Researcher: The target is CheW from Cytophagales, an adaptor protein in bacterial chemotaxis. Where does our 66-residue minibinder sit on it?

Target sequence: METEVTKQLKSYLSFKLHDELFALEVEKVVEILEVPKITHIPKAPKHMKGVINLRGQVLPLIDTCVKFGLSPIEPDINTCIIVIDLAIADKTIRFGAMVTQVLEVLEKEDGSLQPSPSIETNYNLEFIKGILRCDEDFVIVLNIDKTFSLEEAENMENTKEENTIDHNKFDHEN

Starting binder: NREFIRKLQKRVIIAKYQIAVRDAIRSFLKNGGDPGDLIKELEKLYEEFVDDLKKHYEYVAKEDNQ

Folding the sequences together gives this model.
């Protein structure tokens, strides 16, 4: 039983994928970046844009729109990368999620998160934690830990390791 | 865009700290335990928060030199 002193509040970083409103819990967010130089990886999965260099750390970069079956993001002044820690199995895997635009931090009471529709035809139900109402809009809260399979997570980790060892490769290709 | 991102990043750092503190207090009140352990956890969370802010400021300074 919860009391008013320990009332559960949640904070979300909201963003756009094209014109649709999404959010994820701030606990999953490491930081927010402008789009840096992207190093392309041959034969990468369609949703993987390549890798980026964050303070010497190699991160896989994912086109979040493509991951959800939408058209690719065309980067512009609003385009951002959300650096996310993904918990899958007993691991934490860090990657960059390219999004159309970041918007704000929302603070909501836990009861504000409504169940997602049980309809499988929109988005994979496991990808959605719930729905928030913000004024006239609805915001889809992602269950980020469910958005990648173990195989996809392993591929991201292998990409990081392969490109971390060859750190000077970024400098030469630049 | 850069100034907007910097402001939003600070909001994220602050929000993460606020949630972690609330969760620590909730767990202590719900499950009980030694008050000294709660104090140690809160001190750890504060140190992590300050460290995150320092890293953010160092990053901002680095970008301004580009």
């Amino acid at each position: 039983m919860e009391t008013e002193v320990t009332k559960q509040l949640k904070s979300y970083l909201s963003f756009k994928l094209h014109d649709e409103l999404f959010a994820l819990e701030v606990e999953k967010v490491v930081e927010i970046l402008e789009v840096p130089k992207i190093t392309h990886i041959p034969k990468a999965p369609k949703h993987m844009k390549g890798v980026i260099n964050l303070r010497g750390q190699v991160l896989p970069l994912i086109d979040t729109c493509v991951k959800f079956g939408l058209s690719p993001i065309e980067p512009d002044i609003n385009t951002c990368i959300i650096v996310i820690d993904l918990a899958i199995a007993d691991k934490t895997i860090r990657f960059g999620a390219m999004v159309t635009q970041v918007l704000e931090v929302l603070e909501k009471e836990d009861g504000s998160l409504q169940p997602s529709p049980s309809i499988e035809t929109n988005y994979n139900l496991e990808f959605i934690k719930g729905i928030l109402r913000c004024d006239e809009d609805f915001v889809i809260v992602l269950n980020i830990d469910k958005t990648f399979s173990l195989e996809e997570a392993e591929n991201m980790e292998n990409t990081k390791e392969e490109n971390t060892i060859d750190h000077n490769k970024f400098d030469h290709e630049n | 865009n850069r100034e907007f991102i910097r402001k939003l990043q600070k909001r994220v750092i602050i929000a993460k700290y606020q949630i972690a503190v609330r969760d620590a207090i909730r767990s202590f009140l719900k499950n009980g335990g030694d008050p000294g352990d709660l104090i140690k956890e809160l001190e750890k969370l504060y140190e992590e928060f300050v460290d995150d802010l320092k890293k953010h400021y160092e990053y901002v300074a680095k970008e301004d030199n580009q």

Modeller: Its first helix lies across CheW's strands and adjoining loops, covering hydrophobic target residues such as Leu13, Ile32 and Val102, beside the acidic Glu27, Glu31 and Glu34. All structures and binding outcomes here are predictions from a modelled interface, not measurements.

Researcher: We begin with Ala15Gln and Ile19Arg in the binder. Ala15 grazes CheW's Ser11, Val26 and Val105, while Ile19 rests against Ser11 and Glu27.

Modeller: The pair is predicted to impair binding, so the starting design remains the parent sequence, on which the next step builds. No reliable pose emerges; the longer side chains may crowd the interface.

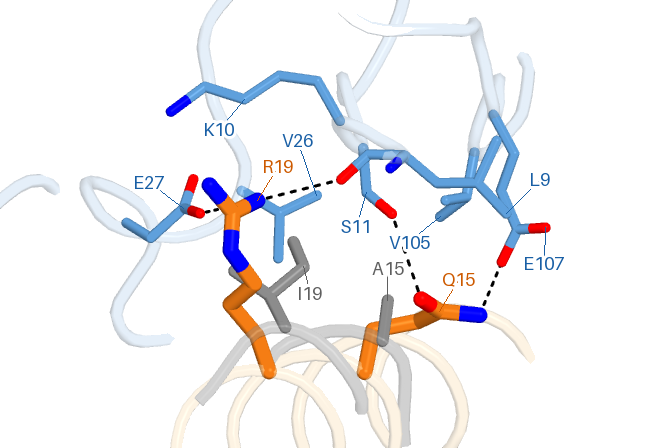
Ala15Gln and Ile19Arg near target Ser11, Val26 and Glu27, with old side chains gray, new ones orange and target residues blue. Each close-up shows one of several predicted models, with close polar atoms joined by dashes; a bond that most other predictions lack is treated as absent in the text.

Researcher: What about Gln18Asn and Arg22Ser? Gln18 brushes target Glu107, and Arg22 lies against target Leu9.

Modeller: This scores above the parent sequence and takes its place. Ser22 keeps the Leu9 contact, Asn18 just reaches that leucine, and binder Arg26 moves its hydrogen bond from target Gln8 to the Thr6 backbone. Shorter side chains may let this stretch of CheW settle more comfortably.

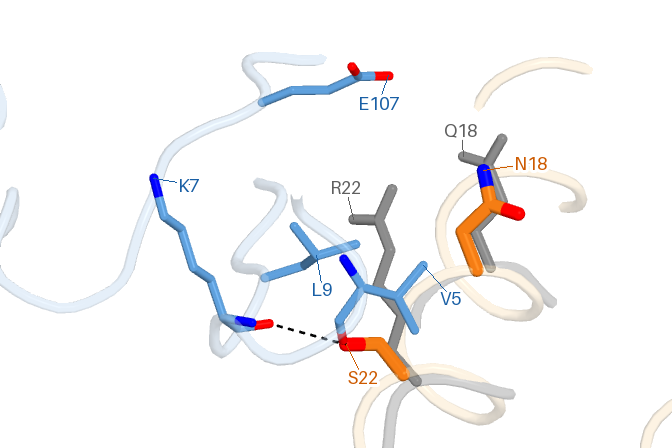
Gln18Asn and Arg22Ser near target Leu9 and Glu107.

Researcher: Take Asn1Ala with Lys16Glu. Asn1 hydrogen-bonds to the backbone of target Ile77; Lys16 does so to that of Val29 and leans on Val26 and Glu27.

Modeller: They are predicted to destabilize the complex greatly, leaving no dependable pose. Alanine has no hydrogen-bonding side chain, and glutamate probably repels target Glu27.

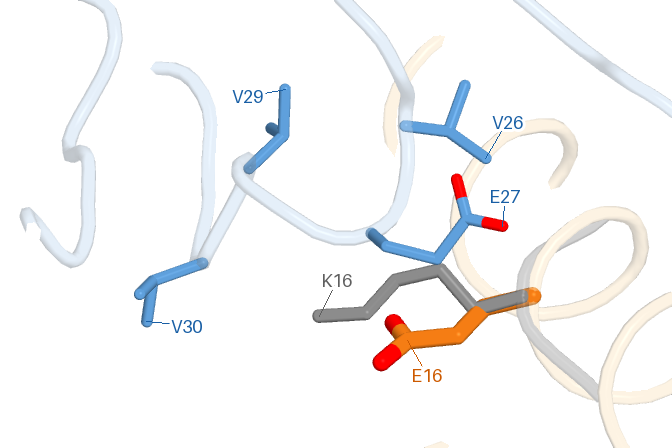
Lys16Glu near target Val26, Glu27 and Val29.

Researcher: And Asn1Phe with Phe4His? Asn1 has that Ile77 bond, and Phe4 covers target Val102 and Leu103.

Modeller: The variant scores far below the parent sequence. Phe1 meets target Glu34, Ile77, Asn78 and Cys80, His4 bonds to the Leu103 backbone, and binder Leu8 trades target Leu13 for Leu103. These gains may not repay the lost Ile77 bond and hydrophobic cover.

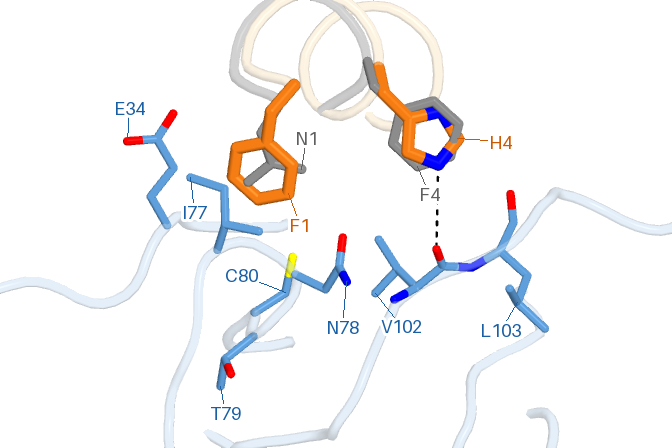
Asn1Phe and Phe4His near target Ile77, Cys80, Val102 and Leu103.

Researcher: How do Arg2His and Arg26Asn fare? Arg2 forms a salt bridge with target Glu34; Arg26 lies along target Thr6, Lys7 and Gln8, bonding to the Thr6 backbone.

Modeller: They are predicted to impair binding severely. The pose is uncertain, but mostly neutral histidine is probably a poor partner for Glu34, and asparagine has less reach than arginine.

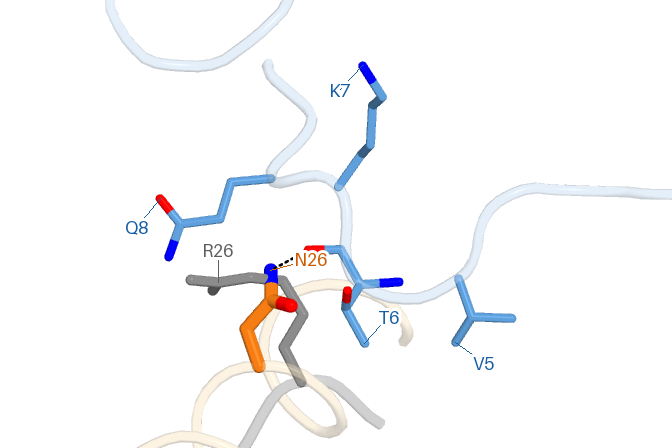
Arg26Asn near target Thr6, Lys7 and Gln8.

Researcher: Next come Ile5Met and Asp23Gln. Ile5 nestles against target Ile32, Glu34 and Cys80, while Asp23 skims Gln8.

Modeller: This scores far below the parent sequence. Met5 exchanges target Glu34 for Leu33, and Gln23 grazes Glu27. Binder Gln9 loses its bond to target Val30, while Ile19 and Ser22 leave target Leu9, suggesting a disturbed fit along the helix.

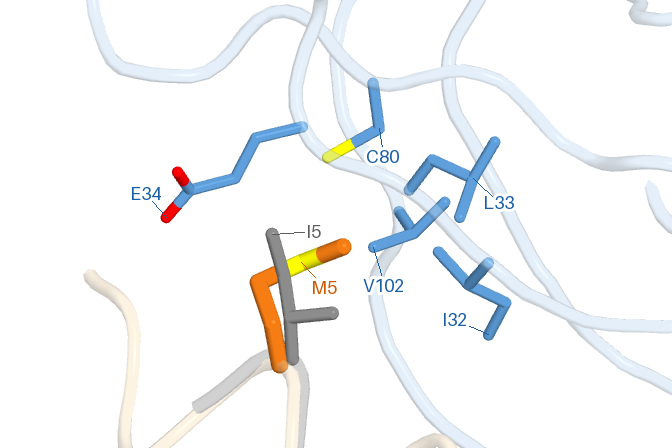
Ile5Met near target Ile32, Leu33, Glu34 and Cys80.

Researcher: What of Gln9Arg and Lys62Asn? Gln9 hydrogen-bonds to the target backbone at Val30 and Ile32 and touches Glu31. Lys62, on the second helix, has no lasting target contact.

Modeller: The pair is predicted to destabilize the complex sharply, and no trustworthy pose results. Glutamine's amide both donates and accepts hydrogen bonds, a match to exposed backbone that arginine probably cannot reproduce.

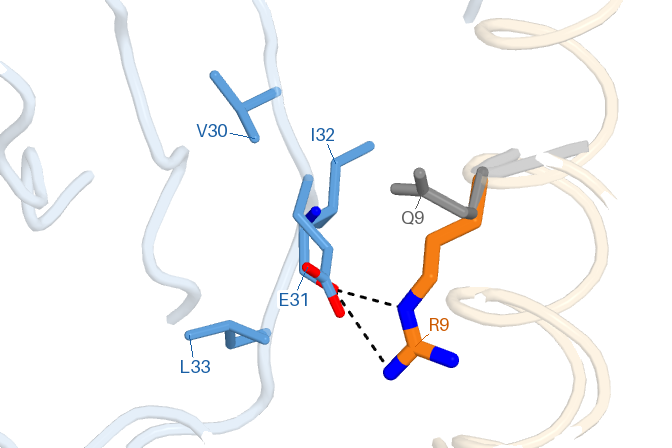
Gln9Arg near target Val30, Glu31 and Ile32.

Researcher: Arg2Lys and Lys16Arg both preserve charge. Arg2 pairs with target Glu34, and Lys16 engages Val26, Glu27 and the Val29 backbone. What happens?

Modeller: The result scores below the parent sequence. Arg16 retains lysine's contacts, but Lys2 hardly reaches Glu34, so the lost salt bridge is a plausible cause.

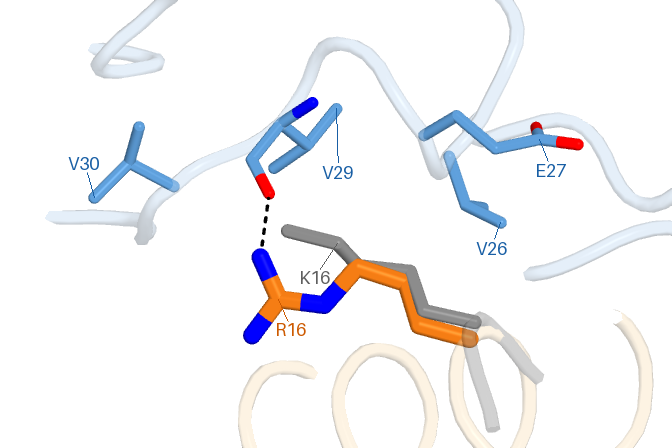
Lys16Arg near target Val26, Glu27 and Val29.

Researcher: Consider Phe4Met and Leu29Val. Phe4 sits on target Val102 and Leu103; binder Leu29 lightly touches target Thr6.

Modeller: This scores about level with the parent sequence, which is retained. Met4 only skims the patch, binder Val29 meets target Val5, and binder Leu8 gains target Leu103 while losing Leu13 and Ile32. The gains and losses may cancel.

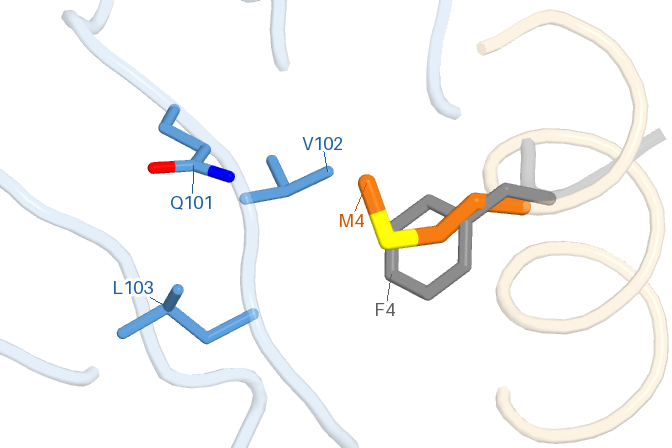
Phe4Met near target Gln101, Val102 and Leu103.

Researcher: And Arg11Leu with Asn18Glu? Arg11 rests on target Val105 and bonds to its backbone, while Asn18 brushes Leu9.

Modeller: These replacements are predicted to impair binding greatly, with no clear placement of the binder. Leucine cannot make that side-chain bond, and glutamate may be unwelcome near target Glu107.

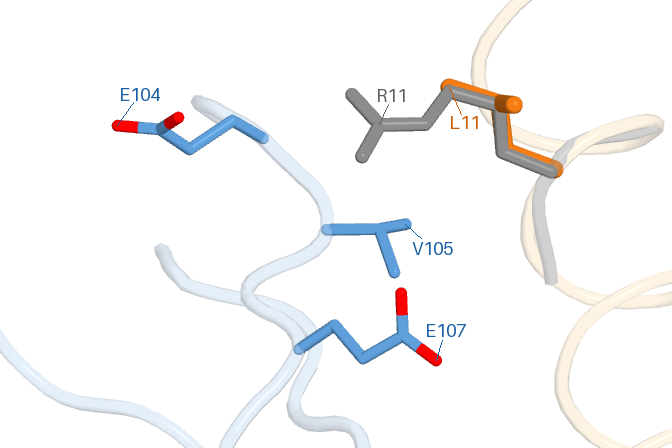
Arg11Leu near target Glu104, Val105 and Glu107.

Researcher: This step combines Gln9Ile and Arg11Asn. The old residues bond to CheW's backbone, Gln9 at Val30 and Ile32, Arg11 at Val105.

Modeller: It scores far below the parent sequence. Without a reliable pose I can only infer why: isoleucine lacks a polar group, and asparagine may be too short.

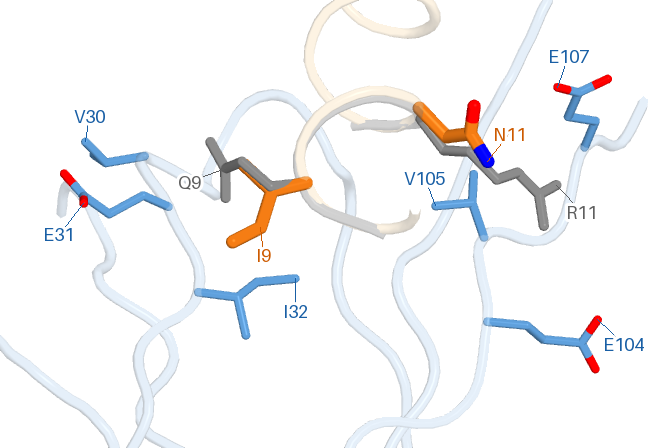
Gln9Ile and Arg11Asn, laid onto the parent sequence's pose, near target Val30, Ile32 and Val105.

Researcher: What about Ala15Thr and Lys62Arg? Ala15 lies just within reach of target Ser11, Val26 and Val105; Lys62 has no regular partner on CheW.

Modeller: They are predicted to destabilize the complex. Thr15 presses on Val26 and Arg62 stays unengaged, but binder Ile19 loses target Leu9 and Ser11, and Ser22 also loses Leu9. Threonine's branch may prop the helix away.

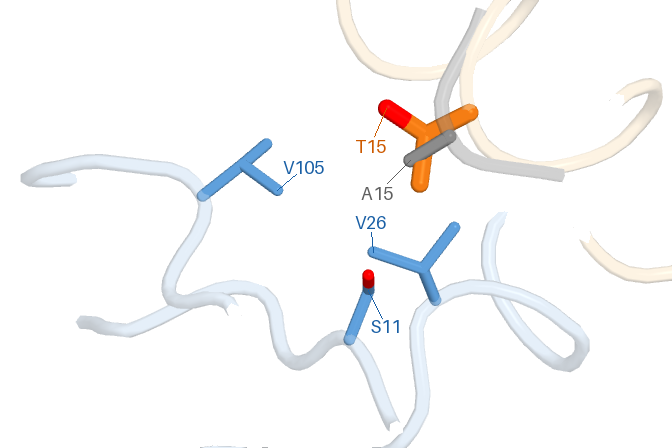
Ala15Thr near target Ser11, Val26 and Val105.

Researcher: Now Arg11Asp and Arg26Phe, replacing the arginines that bond to the target backbone at Val105 and Thr6.

Modeller: The variant scores below the parent sequence. Both bonds disappear, though Asp11 still touches Val105 and Phe26 lies on Thr6 and Gln8. Binder Ser22 swaps packing on target Leu9 for a backbone bond, and binder Leu8 leaves target Leu13. An aspartate near target Glu104 may be costly.

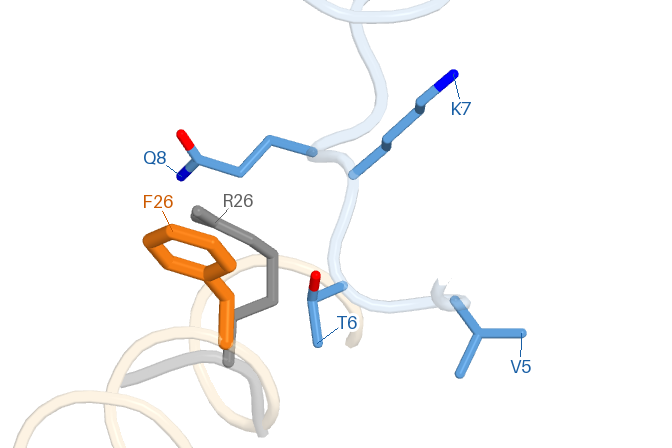
Arg26Phe near target Val5, Thr6 and Gln8.

Researcher: How do Gln9Arg and Lys16Arg behave together? Both old residues bond to the target backbone between Val29 and Ile32.

Modeller: They are predicted to impair binding severely, and the pose is unresolved. As with the earlier replacements at position 9, losing the amide is a likely contributor.

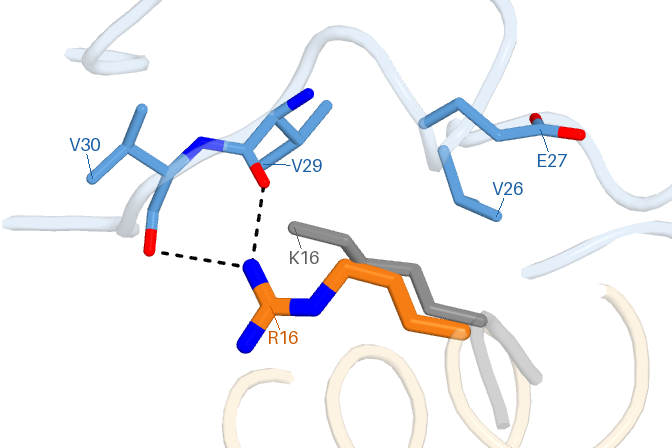
Lys16Arg beside target Val26, Glu27, Val29 and Val30.

Researcher: And Lys16Arg with Leu29Glu? Lys16 contacts target Val26, Glu27 and Val29, while binder Leu29 grazes target Thr6.

Modeller: This scores far below the parent sequence. Arg16 keeps the backbone bond but shifts its packing from Glu27 to Val29, and binder Glu29 hydrogen-bonds to Thr6. Those contacts don't explain so large a drop.

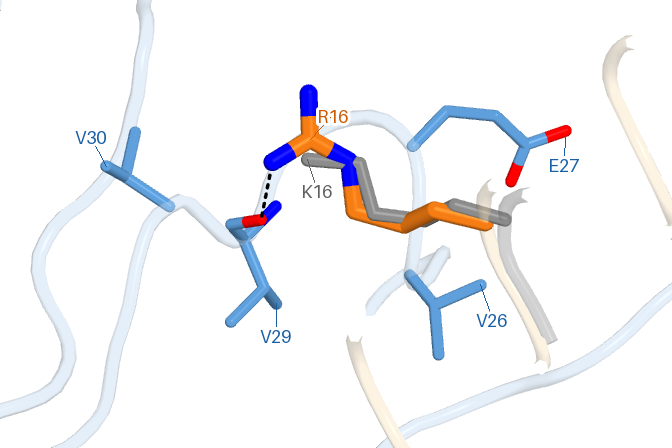
Lys16Arg with target Val26, Glu27 and Val29.

Researcher: Take Asn18His and Ile19Phe. Asn18 skims target Leu9, and Ile19 fits among Leu9, Lys10, Ser11 and Glu27.

Modeller: The pair is predicted to destabilize the complex. His18 finds no steady partner, Phe19 keeps only Lys10 and Glu27, and binder Ser22 loses Leu9. The ring at 19 may be too bulky.

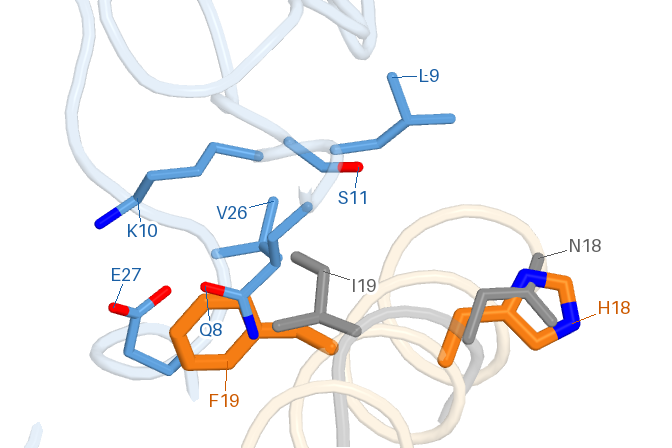
Asn18His and Ile19Phe near target Leu9, Lys10, Ser11 and Glu27.

Researcher: What about Asn1Gln and Ile19Val? Asn1 bonds to target Ile77, and Ile19 occupies that same niche between Leu9 and Glu27.

Modeller: They are predicted to improve binding, and both enter the parent sequence. Gln1 preserves the backbone bond, Val19 touches Leu9 and Glu27, and binder Ala15 now rests on target Val26. The smaller valine may let the helix sit closer.

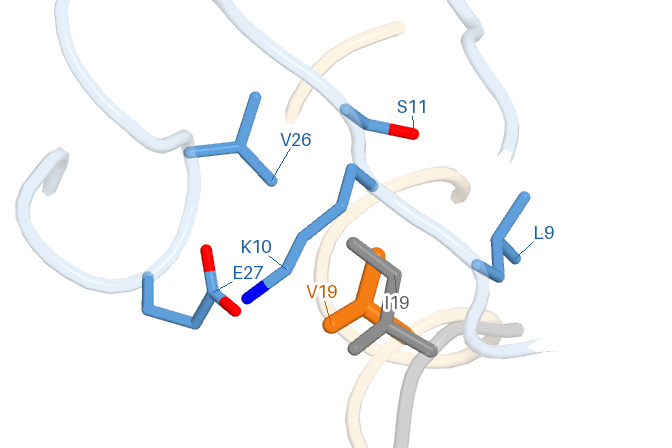
Ile19Val near target Leu9, Val26 and Glu27.

Researcher: And Arg26Phe with Tyr59Arg? Arg26 bonds to target Thr6 and touches Gln8; Tyr59, on the second helix, has no persistent target contact.

Modeller: This is predicted to stabilize the complex, and both replacements are kept. Phe26 lies against target Val5 and Gln8. Arg59 forms a salt bridge with target Glu31 and touches Arg55 despite their like charges. Binder Val19 gains target Ser11, and Ser22 bonds to the Leu9 backbone. Since Arg26Phe also appears in a lower-scoring pair, the new bridge may matter more, though neither replacement is isolated.

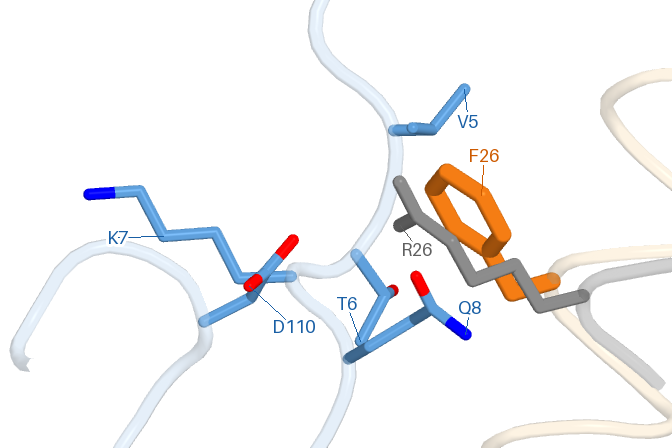
Arg26Phe near target Val5, Thr6, Lys7 and Gln8.

Researcher: Which design comes out best overall?

Modeller: That one, which scores far above the start and has a confidently predicted interface. It carries Asn1Gln, Gln18Asn, Ile19Val, Arg22Ser, Arg26Phe and Tyr59Arg.

Final binder: QREFIRKLQKRVIIAKYNVAVSDAIFSFLKNGGDPGDLIKELEKLYEEFVDDLKKHYERVAKEDNQ

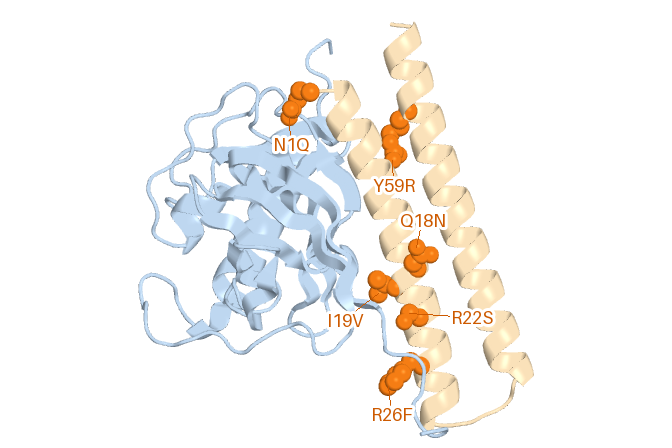
The whole final complex, with CheW pale blue, the binder pale orange and side chains that differ from the start as orange spheres.

Researcher: So what does CheW want from a binder?

Modeller: The replacements all come in pairs, so preferences at single positions are inferences. The predictions favor a helix whose hydrophobic Phe4, Ile5, Leu8 and Val12 cover the target patch around Ile32 and Val102. They favor hydrogen bonds to CheW's backbone from amides at binder positions 1 and 9, lysine at 16 and serine at 22. Arginine suits positions 2 and 59, opposite target Glu34 and Glu31, and position 11, against target Val105. Compact residues fit the middle, alanine at 15 and valine at 19, while 26 can accommodate phenylalanine.

The predictions disfavor added bulk at 15 or 19, acidic side chains at 11 or 16, and giving up Gln9. Even conservative replacements such as Arg2Lys, Ile5Met and Lys16Arg appear only in lower-scoring designs, suggesting that reach and shape matter alongside charge and hydrophobicity.